User: The target is a CdiI immunity protein domain-containing protein from Erwiniaceae, possibly just one domain of it.

Target sequence: MDRISISELDNFIGVYFGHDYVMVEPGHEIEPKIQAYIHDMPDANLHALLADIELFLDECDDTEPDFRAHYKGEFAPANWDTTAQAFLARVQERVSAALKNRER

Starting nanobody: EVQLVESGGGLVQPGGSLTLSCAASGSTISTYAVAWYRQAPGKKRELVAGISPGGSTNYMDSVKGRFTISRDNAKNSVYLQMNSLRAEDTAVYYCAALNPILSGGQRPKLYWGQGTLVTVSS

Here is the predicted structure of the unmutated complex.
Amino acid sequence: MDRISISELDNFIGVYFGHDYVMVEPGHEIEPKIQAYIHDMPDANLHALLADIELFLDECDDTEPDFRAHYKGEFAPANWDTTAQAFLARVQERVSAALKNRER
Amino acid sequence: EVQLVESGGGLVQPGGSLTLSCAASGSTISTYAVAWYRQAPGKKRELVAGISPGGSTNYMDSVKGRFTISRDNAKNSVYLQMNSLRAEDTAVYYCAALNPILSGGQRPKLYWGQGTLVTVSS
């Protein structure tokens, strides 16, 4: 492997926001897609997603251009009325809350 | 690694019904998102209906109330029940599957069947 492993973040974005997102959840709103992912995935994936987001933010030099370059052709946050920072923070919040709720 | 084979297409009169089947082999599709697409001559391929791994369904507006997508995990199959068929439903129908659970840095991959022809004509 010759790059940082953030495969769960790549999977999350590629499936729910990528070229074929309409077959998974067809809306053009971020929140329903986050909730669909949470509904579909076990705890291990949710934990991996949080870890991958943290790793990406720790390793990037400049969040917005680095995110845009990494997901070029799959997901452009501006087309979803958000920024990479705001998007990732929202995903972190929703996934963390879901994990807390599953503890009950 | 999953292979998809569609069946059930044919010639039907307007107002008629058909059931399309998508049989999967090579992998269990219970964890896949699965959808039916269609492509009419001279048109781009369009999503008709989808079903998530969790069982949530979605439909294009023109087929809502007429088409039903369903999954039978025991048979490793997905179905499209098409009722009240119209001439504009004439197309080659394709089953497509996408695994949202990946390992080892793989990107999601979309698998396609070879298609089944539905003709709605008098």

Where does the nanobody sit?

Expert: On a largely helical surface, where the target's hydrophobic V15, V22, M23 and M41 lie among N11 and the acidic D10, D20, D40 and E74. Numbering runs sequentially along each chain, without an antibody scheme. Every structure and outcome here is a computed prediction, not a measurement.

User: The first step mutates the binder's Q106, in CDR3, which has no steady target contact. Is binding better after Q106→E, or not?

Expert: It's predicted to be worse, with no reliable placement on the target. The contacts don't explain why. The parent sequence, meaning the best design so far, stays.

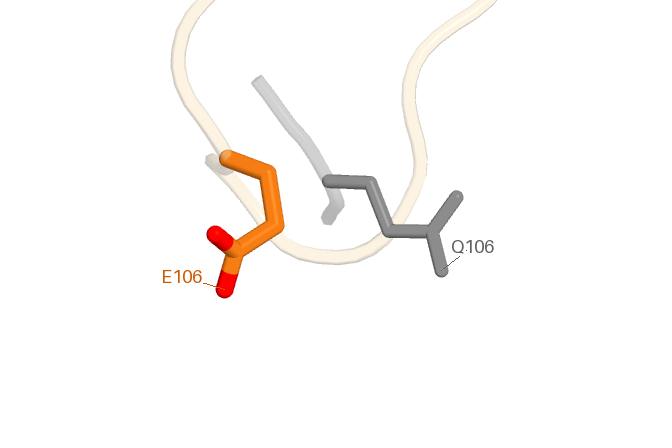
Q106→E, old side chain gray and new orange; target residues, blue in close-ups, are too distant to appear. Each close-up shows one of several predicted models, with close polar atoms joined by dashes; the text goes by what most predictions agree on, which may be fewer bonds.

User: Next come A33→T in CDR1, G54→Q and N58→Y in CDR2, and L110→K in CDR3. On the target, A33 grazes M23 and V24, G54's backbone hydrogen-bonds to D40, N58 meets P26, and L110 meets D20 and M23. Will the target be bound less tightly?

Expert: Yes, far less tightly in the prediction. No convincing complex emerges, and no single mutation can be blamed.

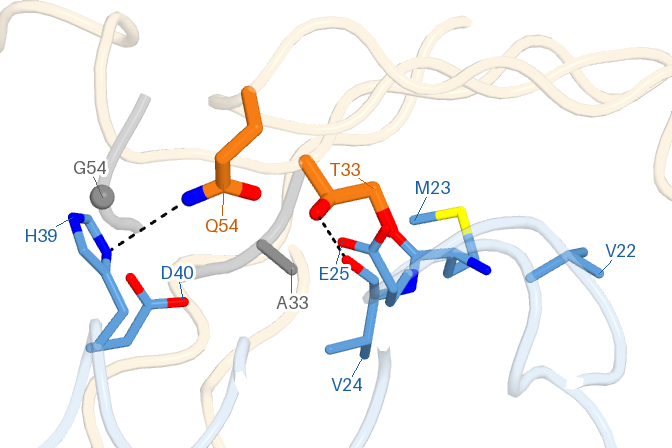
A33→T and G54→Q, with target M23, V24, H39 and D40.

User: How does G54→E, at the glycine bonded to target D40, compare with the parent sequence in affinity?

Expert: It falls far short in the model, without a settled position. Glutamate probably repels target D40, and losing glycine's flexibility may strain the loop.

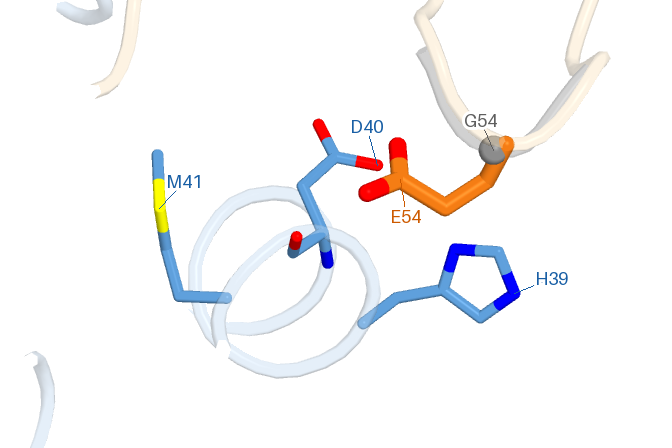
G54→E overlaid on the parent pose, with target H39, D40 and M41.

User: A35 in CDR1 rests against target M23. What would you expect A35→V to do to binding?

Expert: Probably weaken it. The placement becomes uncertain, perhaps because branched valine needs more room than the methionine leaves.

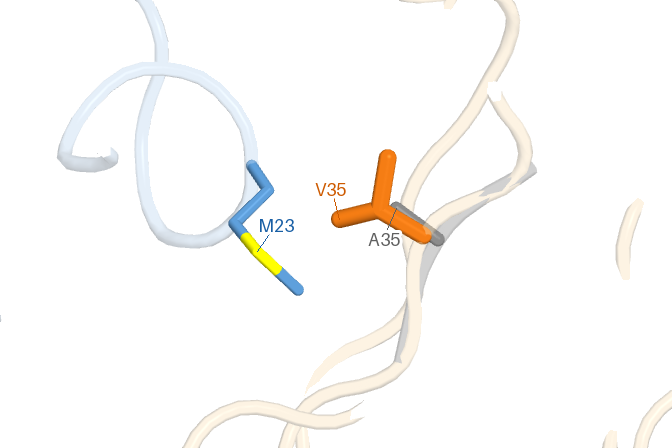
A35→V overlaid on the parent pose, with target M23.

User: Back at G54 and its backbone bond to target D40, is binding better after G54→Q?

Expert: No, it's predicted to be worse, with no dependable pose. Neutral glutamine costs less than glutamate, suggesting that negative charge adds to a penalty for replacing glycine in this parent sequence.

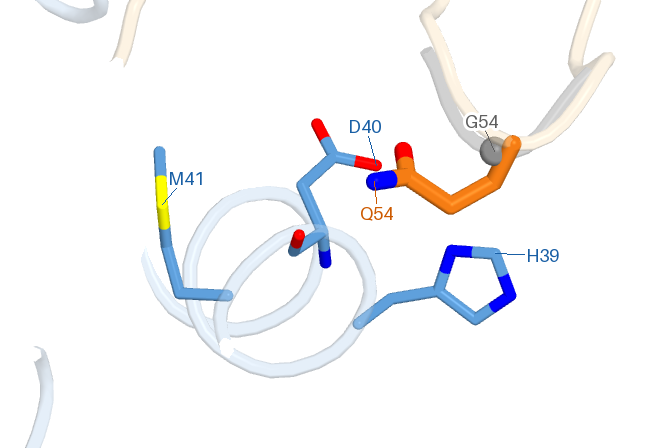
G54→Q overlaid on the parent pose, with target H39, D40 and M41.

User: R107 in CDR3 touches target D10 and forms a salt bridge with target E74. Will the hold be looser after R107→Y?

Expert: Yes, it's modelled as looser, and the geometry is unresolved. Tyrosine lacks the positive charge that likely suits this acidic patch.

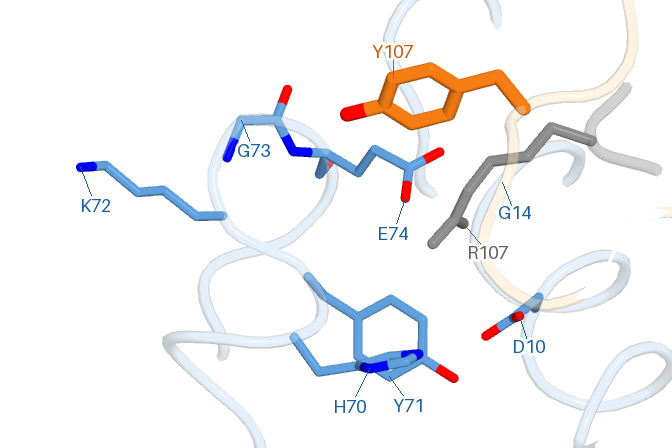
R107→Y overlaid on the parent pose, with target D10, G14 and E74.

User: G50 in CDR2 just brushes target M23. How does G50→Y compare with the parent sequence?

Expert: Its predicted affinity falls short, and it finds no clear seat. The ring may crowd the methionine.

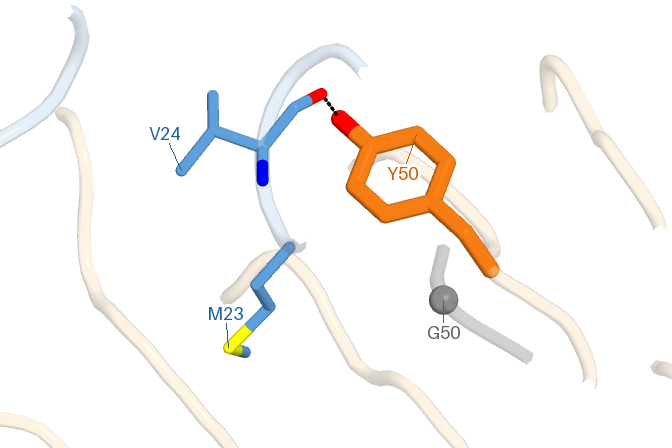
G50→Y, with target M23 and V24.

User: S52 in CDR2 scarcely reaches target V24 and D40. What should S52→R do to binding, if anything?

Expert: It's expected to strengthen it, so this becomes the parent sequence. Arginine lies against target V24, A36 and D40, forming salt bridges with E25 and D40. Its length and charge probably exploit acids that serine cannot. Binder R107 also gains a salt bridge to target D10, while binder P53 and G54 lose their packing and hydrogen bond, respectively, with target D40.

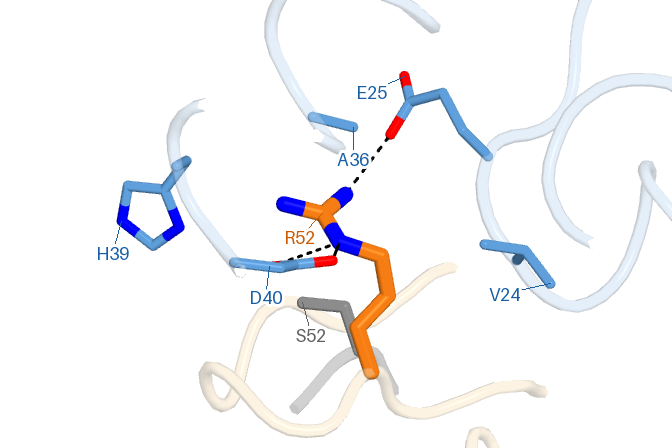
S52→R, with target V24, E25, A36 and D40.

User: S103 in CDR3 makes no lasting target contact. Is binding better after S103→P?

Expert: No, it's computed to be worse, with an uncertain pose. Contacts offer no explanation, though proline may restrict the loop's shape.

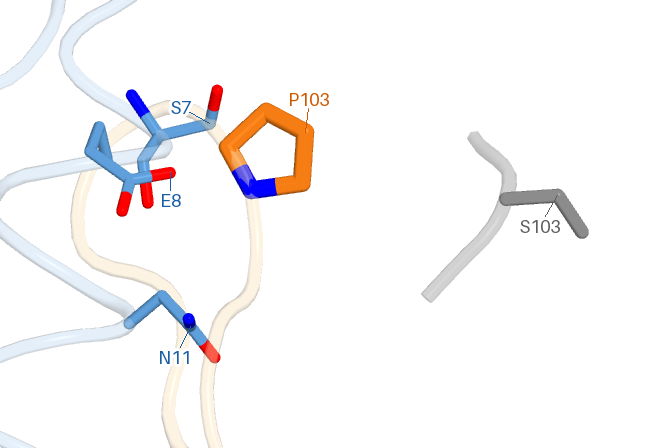
S103→P overlaid on the parent pose, with target S7, E8 and N11.

User: Now take A33→D, R52→M, N58→K and, in CDR3, P100→V. A33 skims target M23 and V24, and R52 bridges to target E25 and D40. N58 bonds to target M23's backbone and touches P26, while P100 has a backbone bond with target N11 and touches V15. Will binding be less tight?

Expert: Yes, far less by prediction, with no trustworthy complex. Losing the arginine's salt bridges while adding an acid near an acidic surface could explain it, but this step isolates nothing.

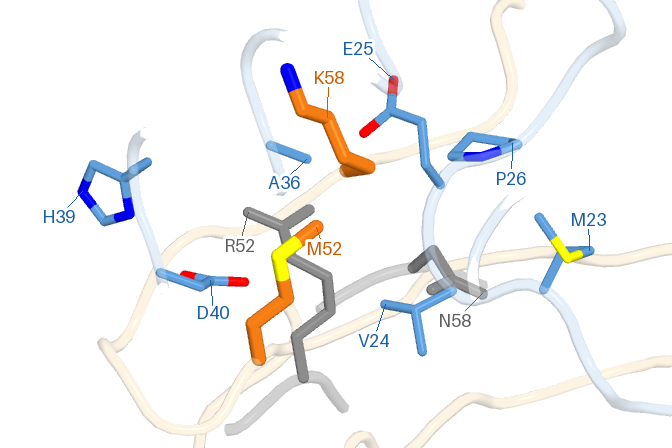
R52→M and N58→K, with target M23, E25, P26 and D40.

User: L110 leans on target D20 and M23. How does L110→K alone compare with the parent sequence?

Expert: It matches it closely in predicted affinity and isn't kept. Lysine forms a salt bridge with target D20, but both this position and the binder's framework Y37 lose contact with target M23. Gain and loss plausibly cancel.

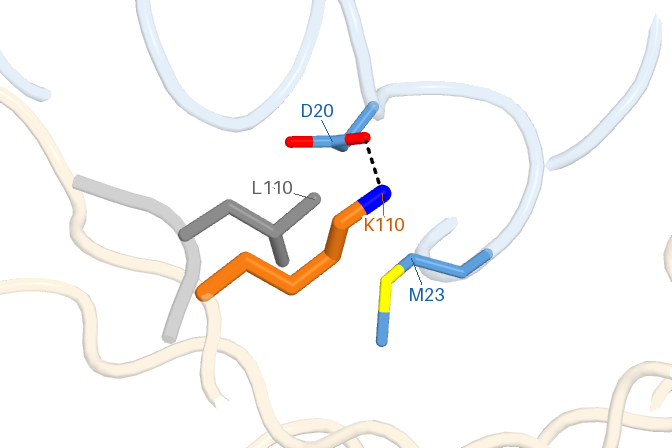
L110→K, with target D20 and M23.

User: What would you expect from A35→Y, at the alanine against target M23?

Expert: Probably much weaker binding, with no well-defined pose. Tyrosine fares worse than valine did, which suggests a tight space that favors a small residue.

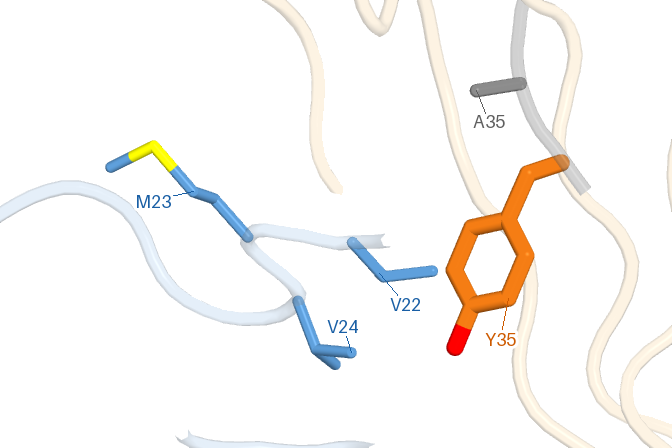
A35→Y, with target V22, M23 and V24.

User: This step combines G54→R, S56→I and N58→F in CDR2 with Q106→E. G54 now only grazes target H39 and D40, and N58 contacts target M23's backbone and P26. Binder S56 and Q106 have no steady partners. Is binding better, or not?

Expert: Better, yes, as modelled, and all four carry forward. R54 and I56 lie against target H39, F58 covers target M23 and P26, and binder M60 also reaches that proline. Binder R52 loses its bridge to target E25.

Broader CDR2 packing is a plausible cause, though no mutation can claim the credit, and Q106→E was unfavorable alone. Position 54 may accept arginine because its backbone bond is already gone and positive charge suits the nearby acid.

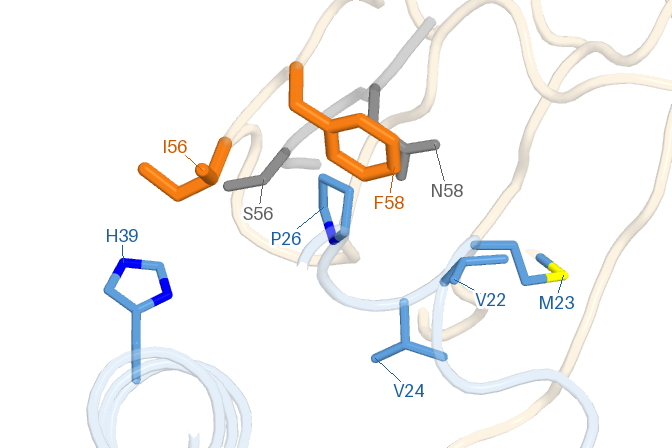
N58→F and S56→I, with target M23, P26 and H39.

User: L110 still touches target D20 and M23. Will the target be bound less tightly after L110→M?

Expert: Yes, less tightly in the prediction, so leucine stays. Methionine touches the same residues, leaving the drop unexplained by contacts.

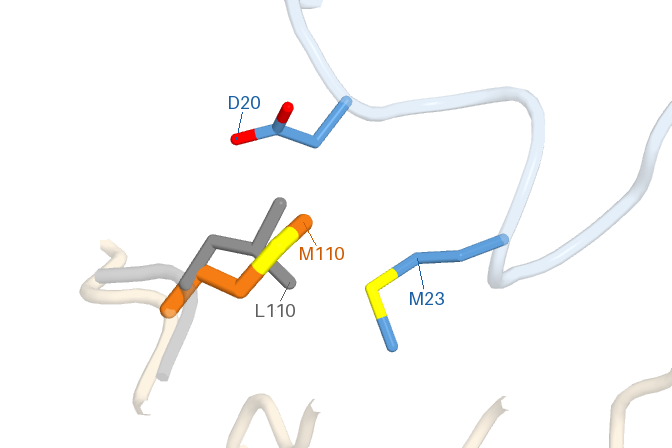
L110→M, with target D20 and M23.

User: P100 now meets target M41 and keeps its backbone bond with target N11. How does P100→V alone compare with the parent sequence?

Expert: It far outperforms it in predicted affinity and takes its place. Valine settles against target V15. Binder L102 and E106 gain backbone hydrogen bonds with target N45 and N11, respectively, and binder A96 reaches target M23. Meanwhile, binder L98, P108 and L110 let go of target V15, G14 and D20, respectively.

Removing proline's constraint probably lets CDR3 reseat. This mutation was also in an unfavorable combination earlier, so a group's outcome can conceal a useful member.

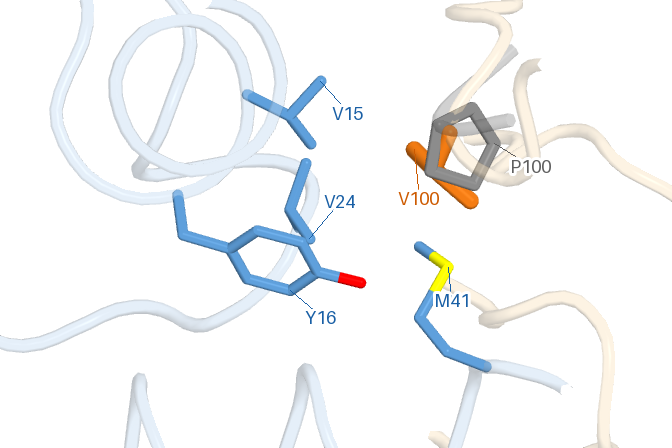
P100→V, with target V15, Y16, V24 and M41.

User: With V100 against target V15, what should V100→I do to binding?

Expert: Probably nothing, by the prediction, so valine stays. Isoleucine keeps target V15 and reaches D40, but a nonpolar contact with an acid likely adds little.

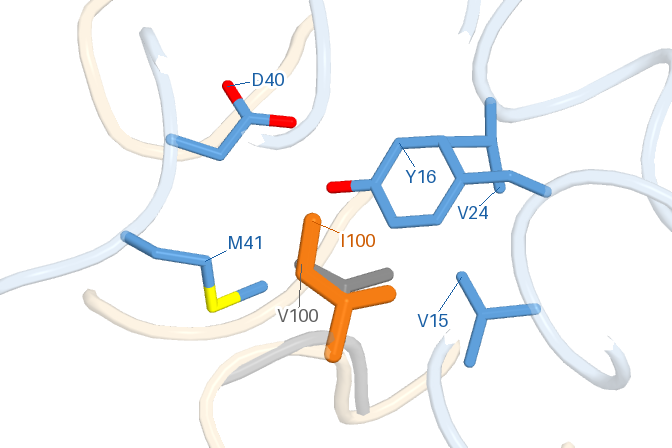
V100→I, with target V15, Y16, D40 and M41.

User: V34 in CDR1 has only glancing contact with target M23. Is binding better after V34→L?

Expert: Not better; it's predicted to be about unchanged, and isn't kept. Binder F58 gains contact with target V24, but leucine itself remains marginal to the interface, which may be why little changes.

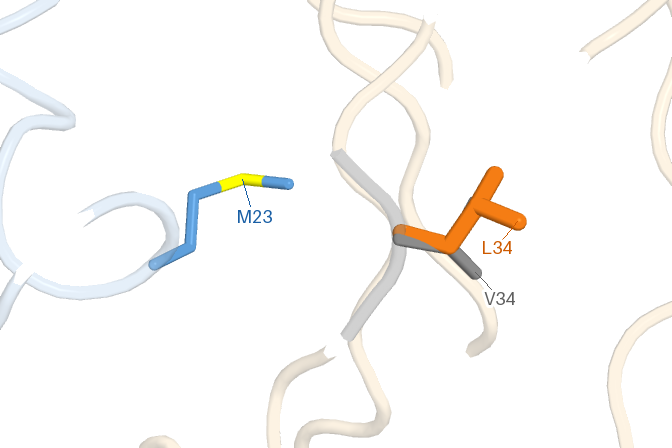
V34→L, with target M23.

User: L102 in CDR3 rests on target N11 and has a backbone bond with target N45. Will the target be held less tightly after L102→G?

Expert: No, about equally tightly in the model, and the parent sequence stays. Glycine only brushes target N11, binder E106 and R107 lose their hydrogen bonds to it, and binder A96 leaves target M23. In apparent compensation, binder V100 gains a backbone bond with target N11 and contact with M41, while binder P108 regains target G14.

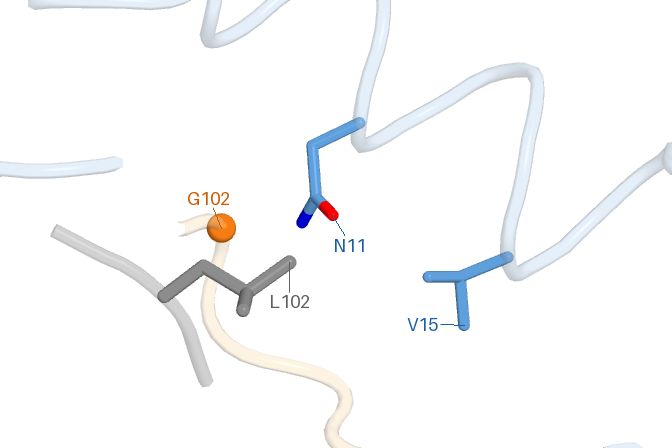
L102→G, with target N11 and V15.

User: Which design is best overall?

Expert: The one carrying S52→R, G54→R, S56→I, N58→F, P100→V and Q106→E. It's predicted to bind far better than the start, with a confidently modelled interface.

Its sequence: EVQLVESGGGLVQPGGSLTLSCAASGSTISTYAVAWYRQAPGKKRELVAGIRPRGITFYMDSVKGRFTISRDNAKNSVYLQMNSLRAEDTAVYYCAALNVILSGGERPKLYWGQGTLVTVSS

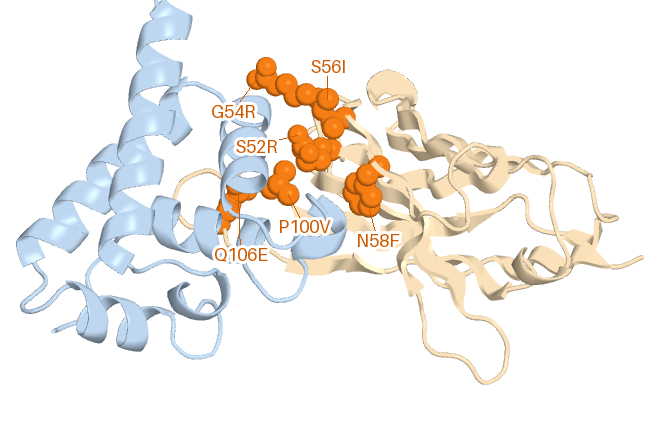
The final complex, target pale blue and binder pale orange, with side chains that differ from the start as orange spheres.

User: What does this target want from a binder?

Expert: The predictions favor a hydrophobic enclosure for target M23, built from binder A35, Y37, L47, F58, A96, L98 and L110. Small residues are preferred at binder positions 35 and 50, and leucine or lysine over methionine at 110.

They also favor arginine at binder positions 52 and 107, near the target's acids, and a CDR2 whose R54 and I56 reach target H39, though that pair is supported only as part of a group. In CDR3, they prefer valine or isoleucine to proline at 100, against target V15, with neighboring loop residues hydrogen-bonding to target N11. The side chain at binder 102 appears dispensable.

The changes they discourage in the binder are bulk at 35 or 50, glutamate or glutamine at 54, proline at 103 and tyrosine at 107.